# Tuning a nanobody against citrate lyase acyl carrier protein

The starting design is a 124-residue nanobody modelled against bacterial citrate lyase acyl carrier protein.

Target: MNPSKMAVSGSLESSDVMVRVRPAEVLTLEIKSPVLEQYGEAIRETVAEVLADRGVTAAEIELIDRGALDCTIRARLQTALERSID

Starting design: QVQLVESGGGMVQPGGSLRLSCAASGFTFSTAIMSWVRRAPGKGPEWVSTISGIRKTTSYADSVKGRFTISRDNAKNTLYLQMNSLKPEDTALYYCTALDIYASGSRTDLRYYWGQGTQVTVSS

Predicted structure:
């Protein structure tokens, strides 16, 4: 289900990730991470898994990663998507 | 030009098995998130299963767990769905979908692609 409003989850603390989602016409992802070069592909895969499983086809998604584990990225994105539904 | 071509559908008795295939071209298959989605008569789309490209993580809808197995062959650019213990409720048009996650920087337009579907009919 696509976002109907802007929502955020997480924090900018060490080992966390801040996730913002907004309604959009297309599906876009922006990742800001100190490990983007090394782990960007893995982060994109984690995000896309959540989006595919939840049937999200249009959203603007921004991740500001501070070294989060895969499970943390998944949890914050799921929470942000849940908060984005009226 | 992206193509997703499903095959392997048909008519089968309850309890039977079918194996669906989806041949893919025109995008980076090896990293794409591949899914099966089905549409039963008079119903909207229902997500069935997903397999990721890199880690090959699989997930299934509760209605098919234990009966269906998703797999992929990245060398052949082919996605599969093994369907066992088929029930009349599994009757639907089955679509192959791809979520292309290729990016060369921090920003990505994530693109969905859909096949035309293959019909599965389970009738007693």
């Amino acid at each position: 289900m696509n976002p109907s409003k802007m929502a955020v989850s997480g924090s900018l603390e060490s080992s966390d990730v801040m996730v913002r989602v907004r309604p959009a016409e297309v599906l876009t992802l922006e990742i800001k991470s100190p490990v983007l070069e090394q782990y960007g592909e893995a982060i994109r895969e984690t995000v896309a898994e959540v989006l595919a499983d939840r049937g999200v086809t249009a959203a603007e998604i921004e991740l500001i990663d501070r070294g989060a584990l895969d499970c943390t990225i998944r949890a914050r994105l799921q929470t942000a998507l849940e908060r984005s539904i009226d | 030009q992206v193509q997703l071509v499903e095959s392997g559908g048909g008519m089968v008795q309850p309890g039977g098995s079918l194996r669906l295939s989806c041949a893919a071209s025109g995008f980076t298959f090896s990293t794409a998130i591949m899914s099966w989605v089905r549409r039963a008569p008079g119903k909207g789309p229902e997500w069935v299963s997903t397999i990721s490209g890199i880690r090959k993580t699989t997930s299934y809808a509760d209605s098919v767990k234990g009966r269906f197995t998703i797999s992929r062959d990245n060398a052949k650019n082919t996605l599969y769905l093994q369907m066992n213990s088929l029930k009349p409720e599994d009757t639907a048009l089955y679509y192959c979908t791809a979520l292309d996650i290729y990016a060369s920087g921090s920003r990505t337009d994530l693109r969905y692609y859909w096949g035309q579907g293959t019909q599965v009919t389970v009738s007693s």

The binder's CDR2 loop faces an acidic helix carrying target residues E41, E45, E49 and D53. CDR3 reaches over that helix and pairs backbone to backbone with the target strand at L27, L29 and I31. Numbering is sequential along each chain, not by an antibody scheme.

All structures and binding effects here are computed, not measured. Each mutant is built on, and compared with, the baseline: the best design so far.

## 1. T31Y and Y112F

Problem: Binder T31 grazes target E41, while binder Y112 rests on target L27 and T57 and hydrogen-bonds to the V56 backbone. How do T31Y and Y112F together affect binding?

Solution: Very negatively, most likely. Y31 still only grazes E41, and F112 keeps just the T57 contact. Losing the hydroxyl's hydrogen bond may matter, though the mutations cannot be separated.

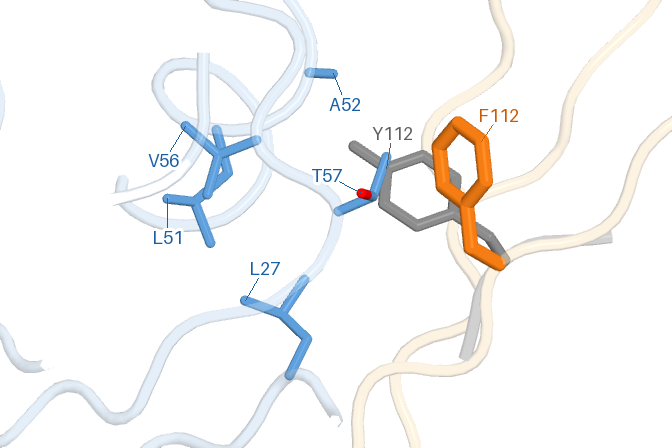
Y112F, with the old side chain gray, the new one orange, and target L27, V56 and T57 in blue. Dashes in these pictures mark polar contacts in a single prediction; the text follows the consensus of the predictions, so the two can differ.

## 2. R107K

Problem: Binder R107 forms a salt bridge with target E30. If built, would R107K beat the baseline?

Solution: Probably not; they would be about even. K107 lies against E30 without the bridge, and binder S106 loses its hydrogen bond to E30. These polar contacts apparently add little.

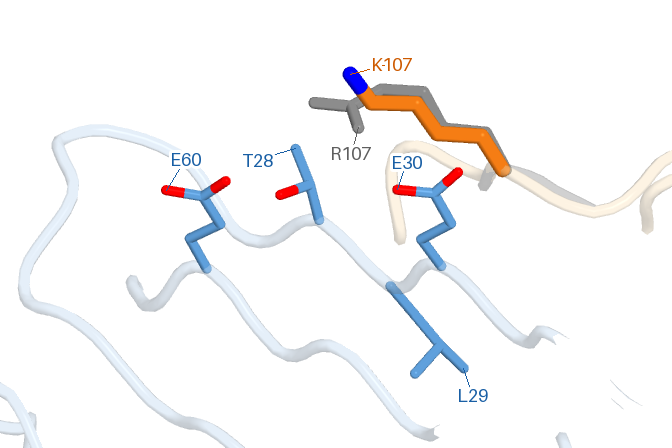
R107K beside target T28, L29 and E30.

## 3. L110T

Problem: Binder L110 pairs with the backbone of target L27 and nestles against L27 and L29. What does L110T do to the bound state?

Solution: It is predicted to be greatly destabilised, and no reliable pose emerges. Threonine is probably too short and polar for this hydrophobic patch.

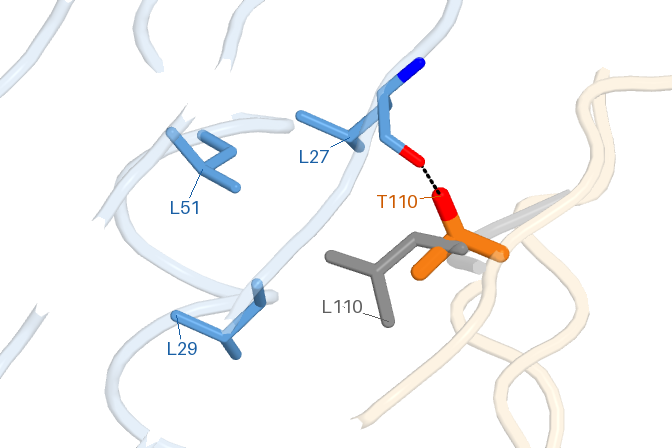
L110T with target L27, L29 and L51.

## 4. I54F

Problem: Binder I54 touches target E41 and E45, and its backbone hydrogen-bonds to E45. Where should I54F rank?

Solution: Below the baseline in predicted binding. F54 keeps the hydrogen bond and the E41 contact, but neither it nor binder R55 packs against E45. A rigid ring may fit this acidic surface poorly.

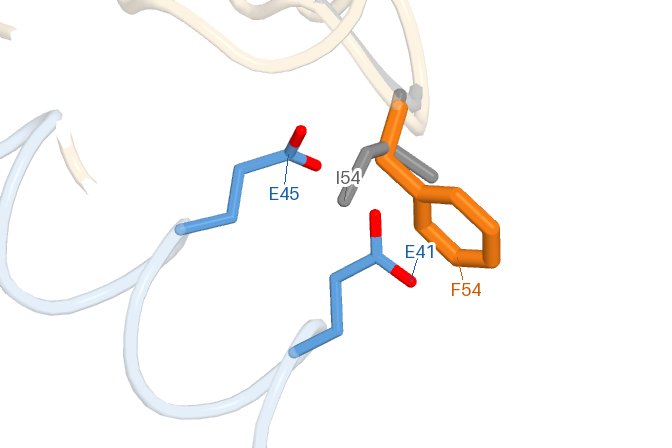
I54F near target E41 and E45.

## 5. I54R and A103Q

Problem: Binder I54 lies against target E41 and E45, and binder A103 against target R44. What affinity change is expected from I54R with A103Q?

Solution: None to speak of is predicted. R54 forms a salt bridge with E41, and Q103 stays on R44. CDR3 gains some contacts and loses others, so the effects may cancel.

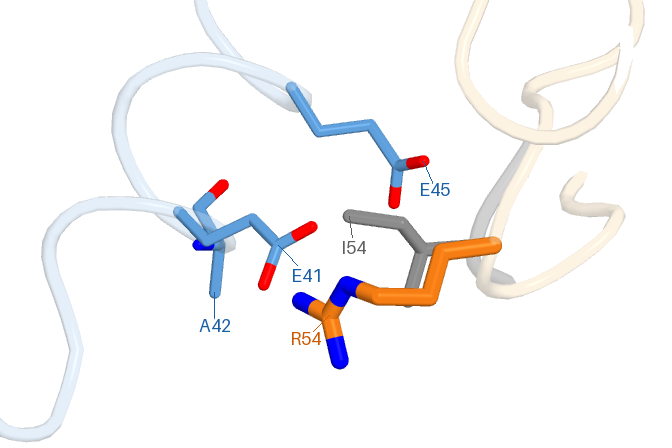
I54R near target E41, A42 and E45.

## 6. T108M and L110S

Problem: Binder T108 and L110 pair with the backbones of target L29 and L27 respectively, and L110 touches both leucines. Is T108M with L110S an improvement?

Solution: No, a large predicted regression, with no dependable pose. Serine plausibly fails at 110 as threonine does, although methionine may contribute.

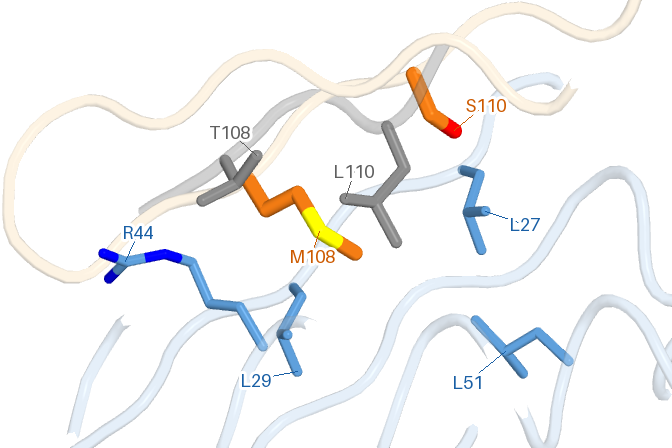
T108M and L110S with target L27, L29, R44 and L51.

## 7. I54R and T57N

Problem: Binder I54 contacts target E41 and E45, while binder T57 scarcely reaches target E49. How do I54R and T57N together affect binding?

Solution: Positively, most likely, and both join the baseline. R54 bridges to E41, N57 hydrogen-bonds to E49, and binder R55 gains a hydrogen bond to the target's A42 backbone. Both new side chains suit an acidic surface, but neither is tested alone, so the credit belongs to the pair.

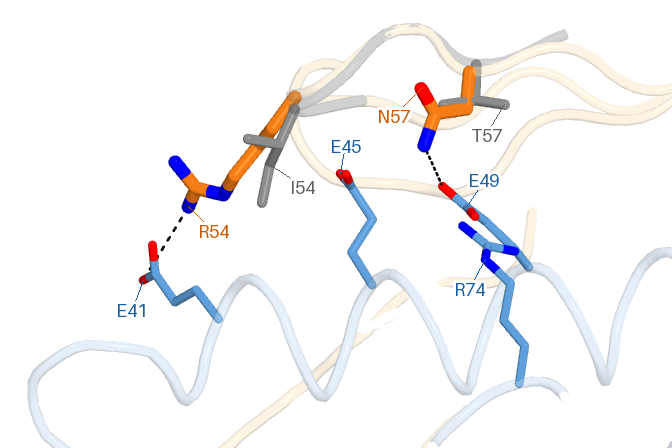
I54R and T57N with target E41, E45 and E49.

## 8. R55K and S106Y

Problem: Binder R55 forms salt bridges with target E45, E49 and D70 and hydrogen-bonds to A42 and T46. Binder S106 hydrogen-bonds to target E30 and the I31 backbone. Would R55K with S106Y beat the baseline?

Solution: Probably not; it would fall short. K55 merely brushes A42 and E45, while Y106 keeps the backbone bond and trades E30 for target L36. Losing arginine's network is a likely cause, though tyrosine may share the blame.

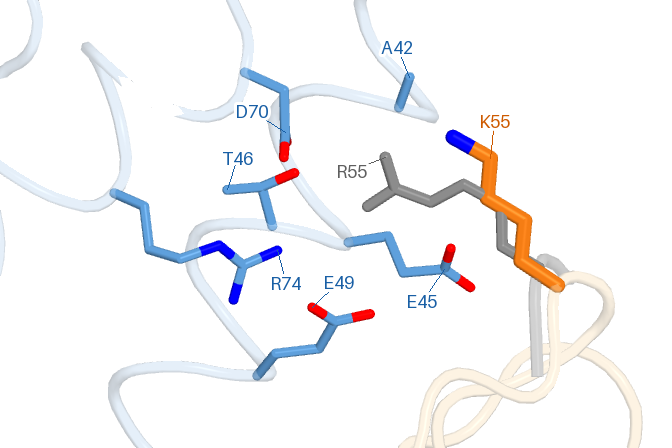
R55K among target E45, T46, E49 and D70.

## 9. Y112W

Problem: Binder Y112 now rests on target V56 and T57, hydrogen-bonding to the V56 backbone. What does Y112W do to the bound state?

Solution: The modelled complex is stabilised, and W112 is carried forward. It keeps the hydrogen bond and lies against target A52 and T57. The larger ring probably adds packing while still supplying a donor.

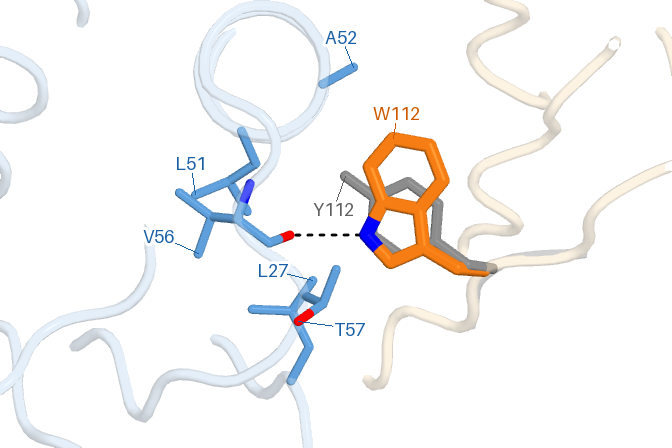
Y112W beside target A52, V56 and T57.

## 10. W112I

Problem: Binder W112 covers target A52 and T57 and bonds to the V56 backbone. Where should W112I rank?

Solution: Far below the baseline in predicted binding. Only the T57 contact survives, as with phenylalanine, suggesting that this site prefers a large ring with a hydrogen-bond donor.

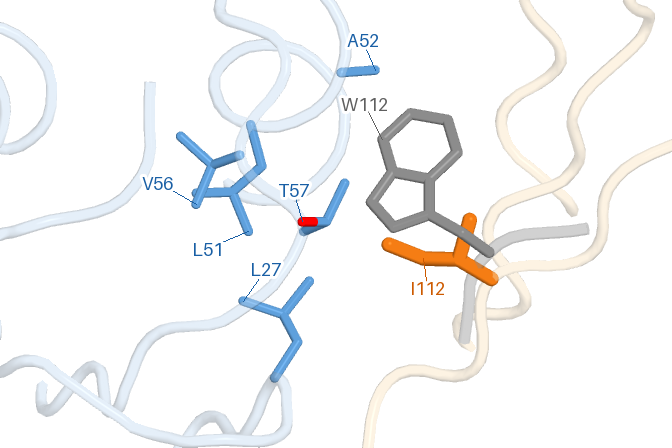
W112I beside target A52, V56 and T57.

## 11. L99I

Problem: Binder L99 sits on target A48. What affinity change is expected from L99I?

Solution: A predicted decrease. I99 touches both A48 and target A52, but binder I101 shifts its contacts and T108 stops packing against target L29 and R44. Branching nearer the backbone may unsettle CDR3.

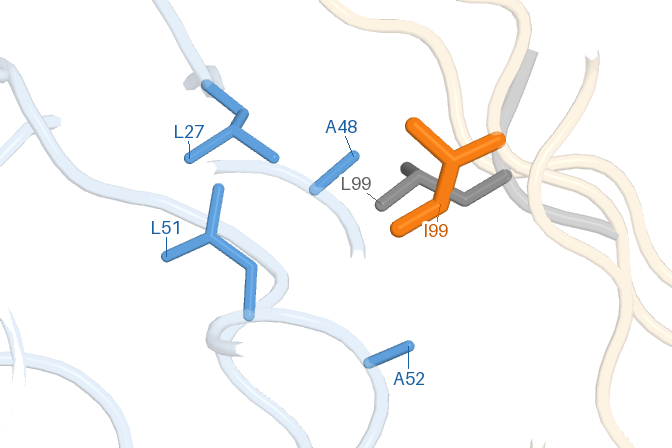
L99I near target A48, L51 and A52.

## 12. T108S

Problem: Binder T108 pairs with the backbone of target L29 and leans on L29 and R44. Is T108S an improvement?

Solution: No, a large computed regression. The backbone bond remains, but the packing disappears, and binder I101 loses target A48. Threonine's methyl group seems to help seat the loop.

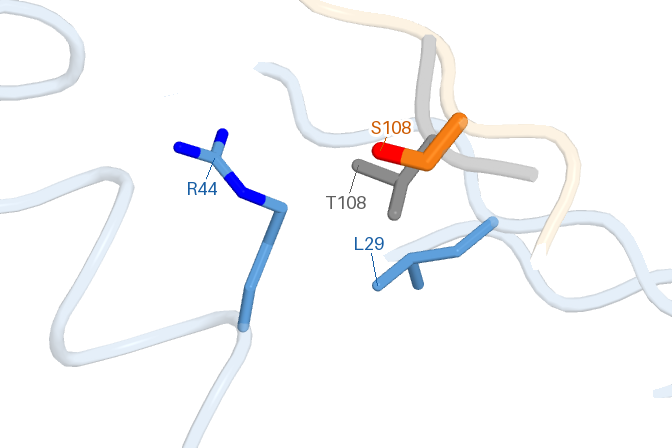
T108S with target L29 and R44.

## 13. L110K

Problem: Binder L110 meets target L27 through both backbone and side chain. How does L110K affect binding?

Solution: Very negatively, most likely, and the binder cannot be placed with confidence. Lysine has length, but its charge probably sits badly among the target's leucines.

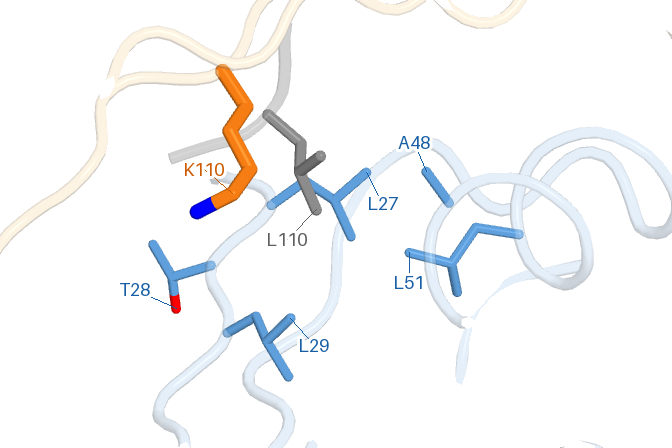
L110K laid onto the earlier design's pose, near target L27, L29 and L51.

## 14. T50R

Problem: Binder T50 hydrogen-bonds to target D53. Would T50R beat the baseline?

Solution: Probably not; it is expected to bind less well. R50 bridges to D53 and touches target E49, but approaches the positive target R74, while binder W47 and S59 lose their D53 contacts. Crowding and repulsion may outweigh the bridge.

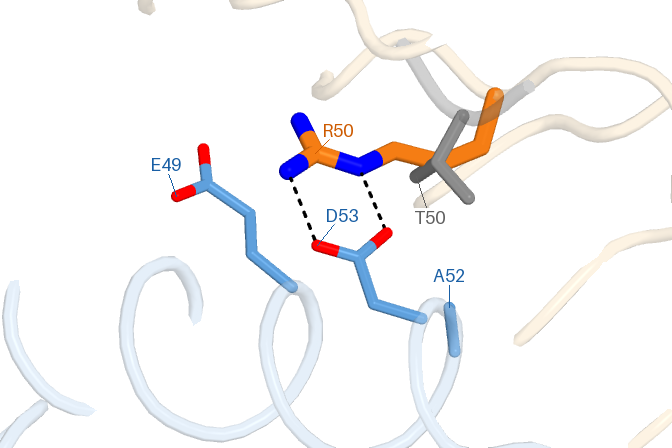
T50R near target E49, A52 and D53.

## 15. S59R

Problem: Binder S59 also hydrogen-bonds to target D53. What does S59R do to the bound state?

Solution: Its predicted stability is essentially unaltered, so the baseline stands. R59 lies against D53 and forms a salt bridge with it, a gain perhaps offset by repulsion from target R74.

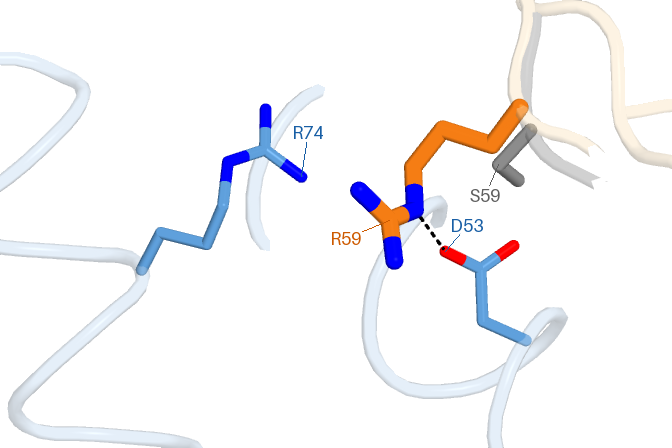
S59R with target D53 and R74.

## 16. L110F

Problem: Binder L110 rests against target L27 and pairs with its backbone. Where should L110F rank?

Solution: Above the baseline in predicted binding, so it is kept. F110 retains the backbone bond and contacts target L27, T28, L29, V47, A48 and L51. The ring appears to fill a hydrophobic groove between strand and helix.

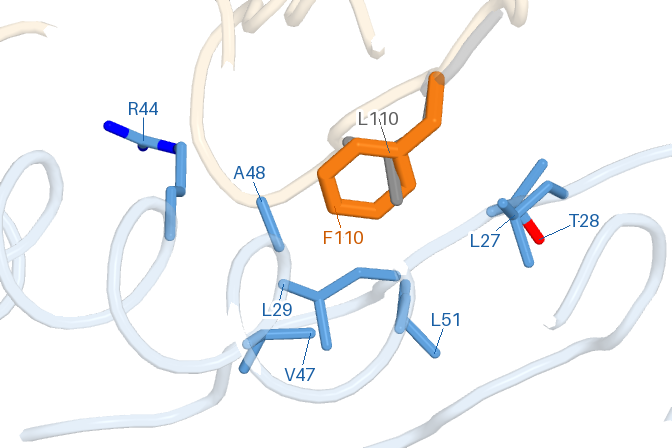
L110F among target L27, T28, L29, V47, A48 and L51.

## What this target wants

The best design carries I54R, T57N, L110F and Y112W. Its predicted binding is far better than the start's, and its interface is modelled with confidence.

Final design: QVQLVESGGGMVQPGGSLRLSCAASGFTFSTAIMSWVRRAPGKGPEWVSTISGRRKNTSYADSVKGRFTISRDNAKNTLYLQMNSLKPEDTALYYCTALDIYASGSRTDFRWYWGQGTQVTVSS

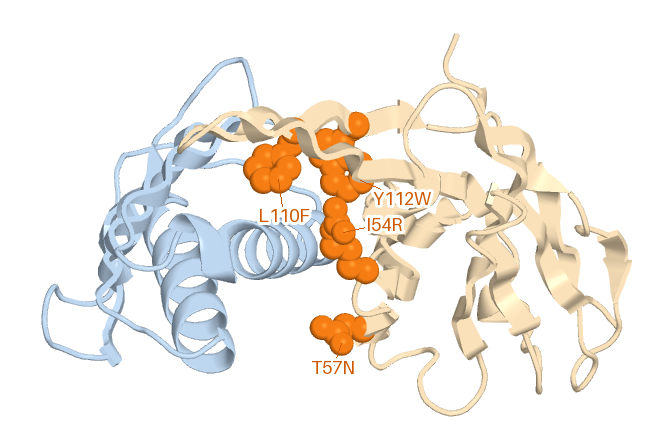
The final complex, with the target pale blue, the binder pale orange and the mutated side chains as orange spheres.

In the binder's CDR3, the predictions favor backbone pairing with the target strand, supported by close-fitting side chains: phenylalanine at 110, a hydrogen-bonding ring at 112 (tryptophan over tyrosine), threonine at 108 and leucine at 99.

In CDR2, they favor positive charges and hydrogen-bond donors facing the acidic helix: R55 with its salt bridges, R54 and N57 as a pair, and a small polar residue at 50. Binder positions 59 and 107 tolerate the swaps tried.

The predictions argue against small polar or charged residues at 110, trimming 108 or 112, phenylalanine at 54 and arginine at 50. Even on this acidic face, an extra salt bridge brings no predicted gain when it places positive charge beside target R74.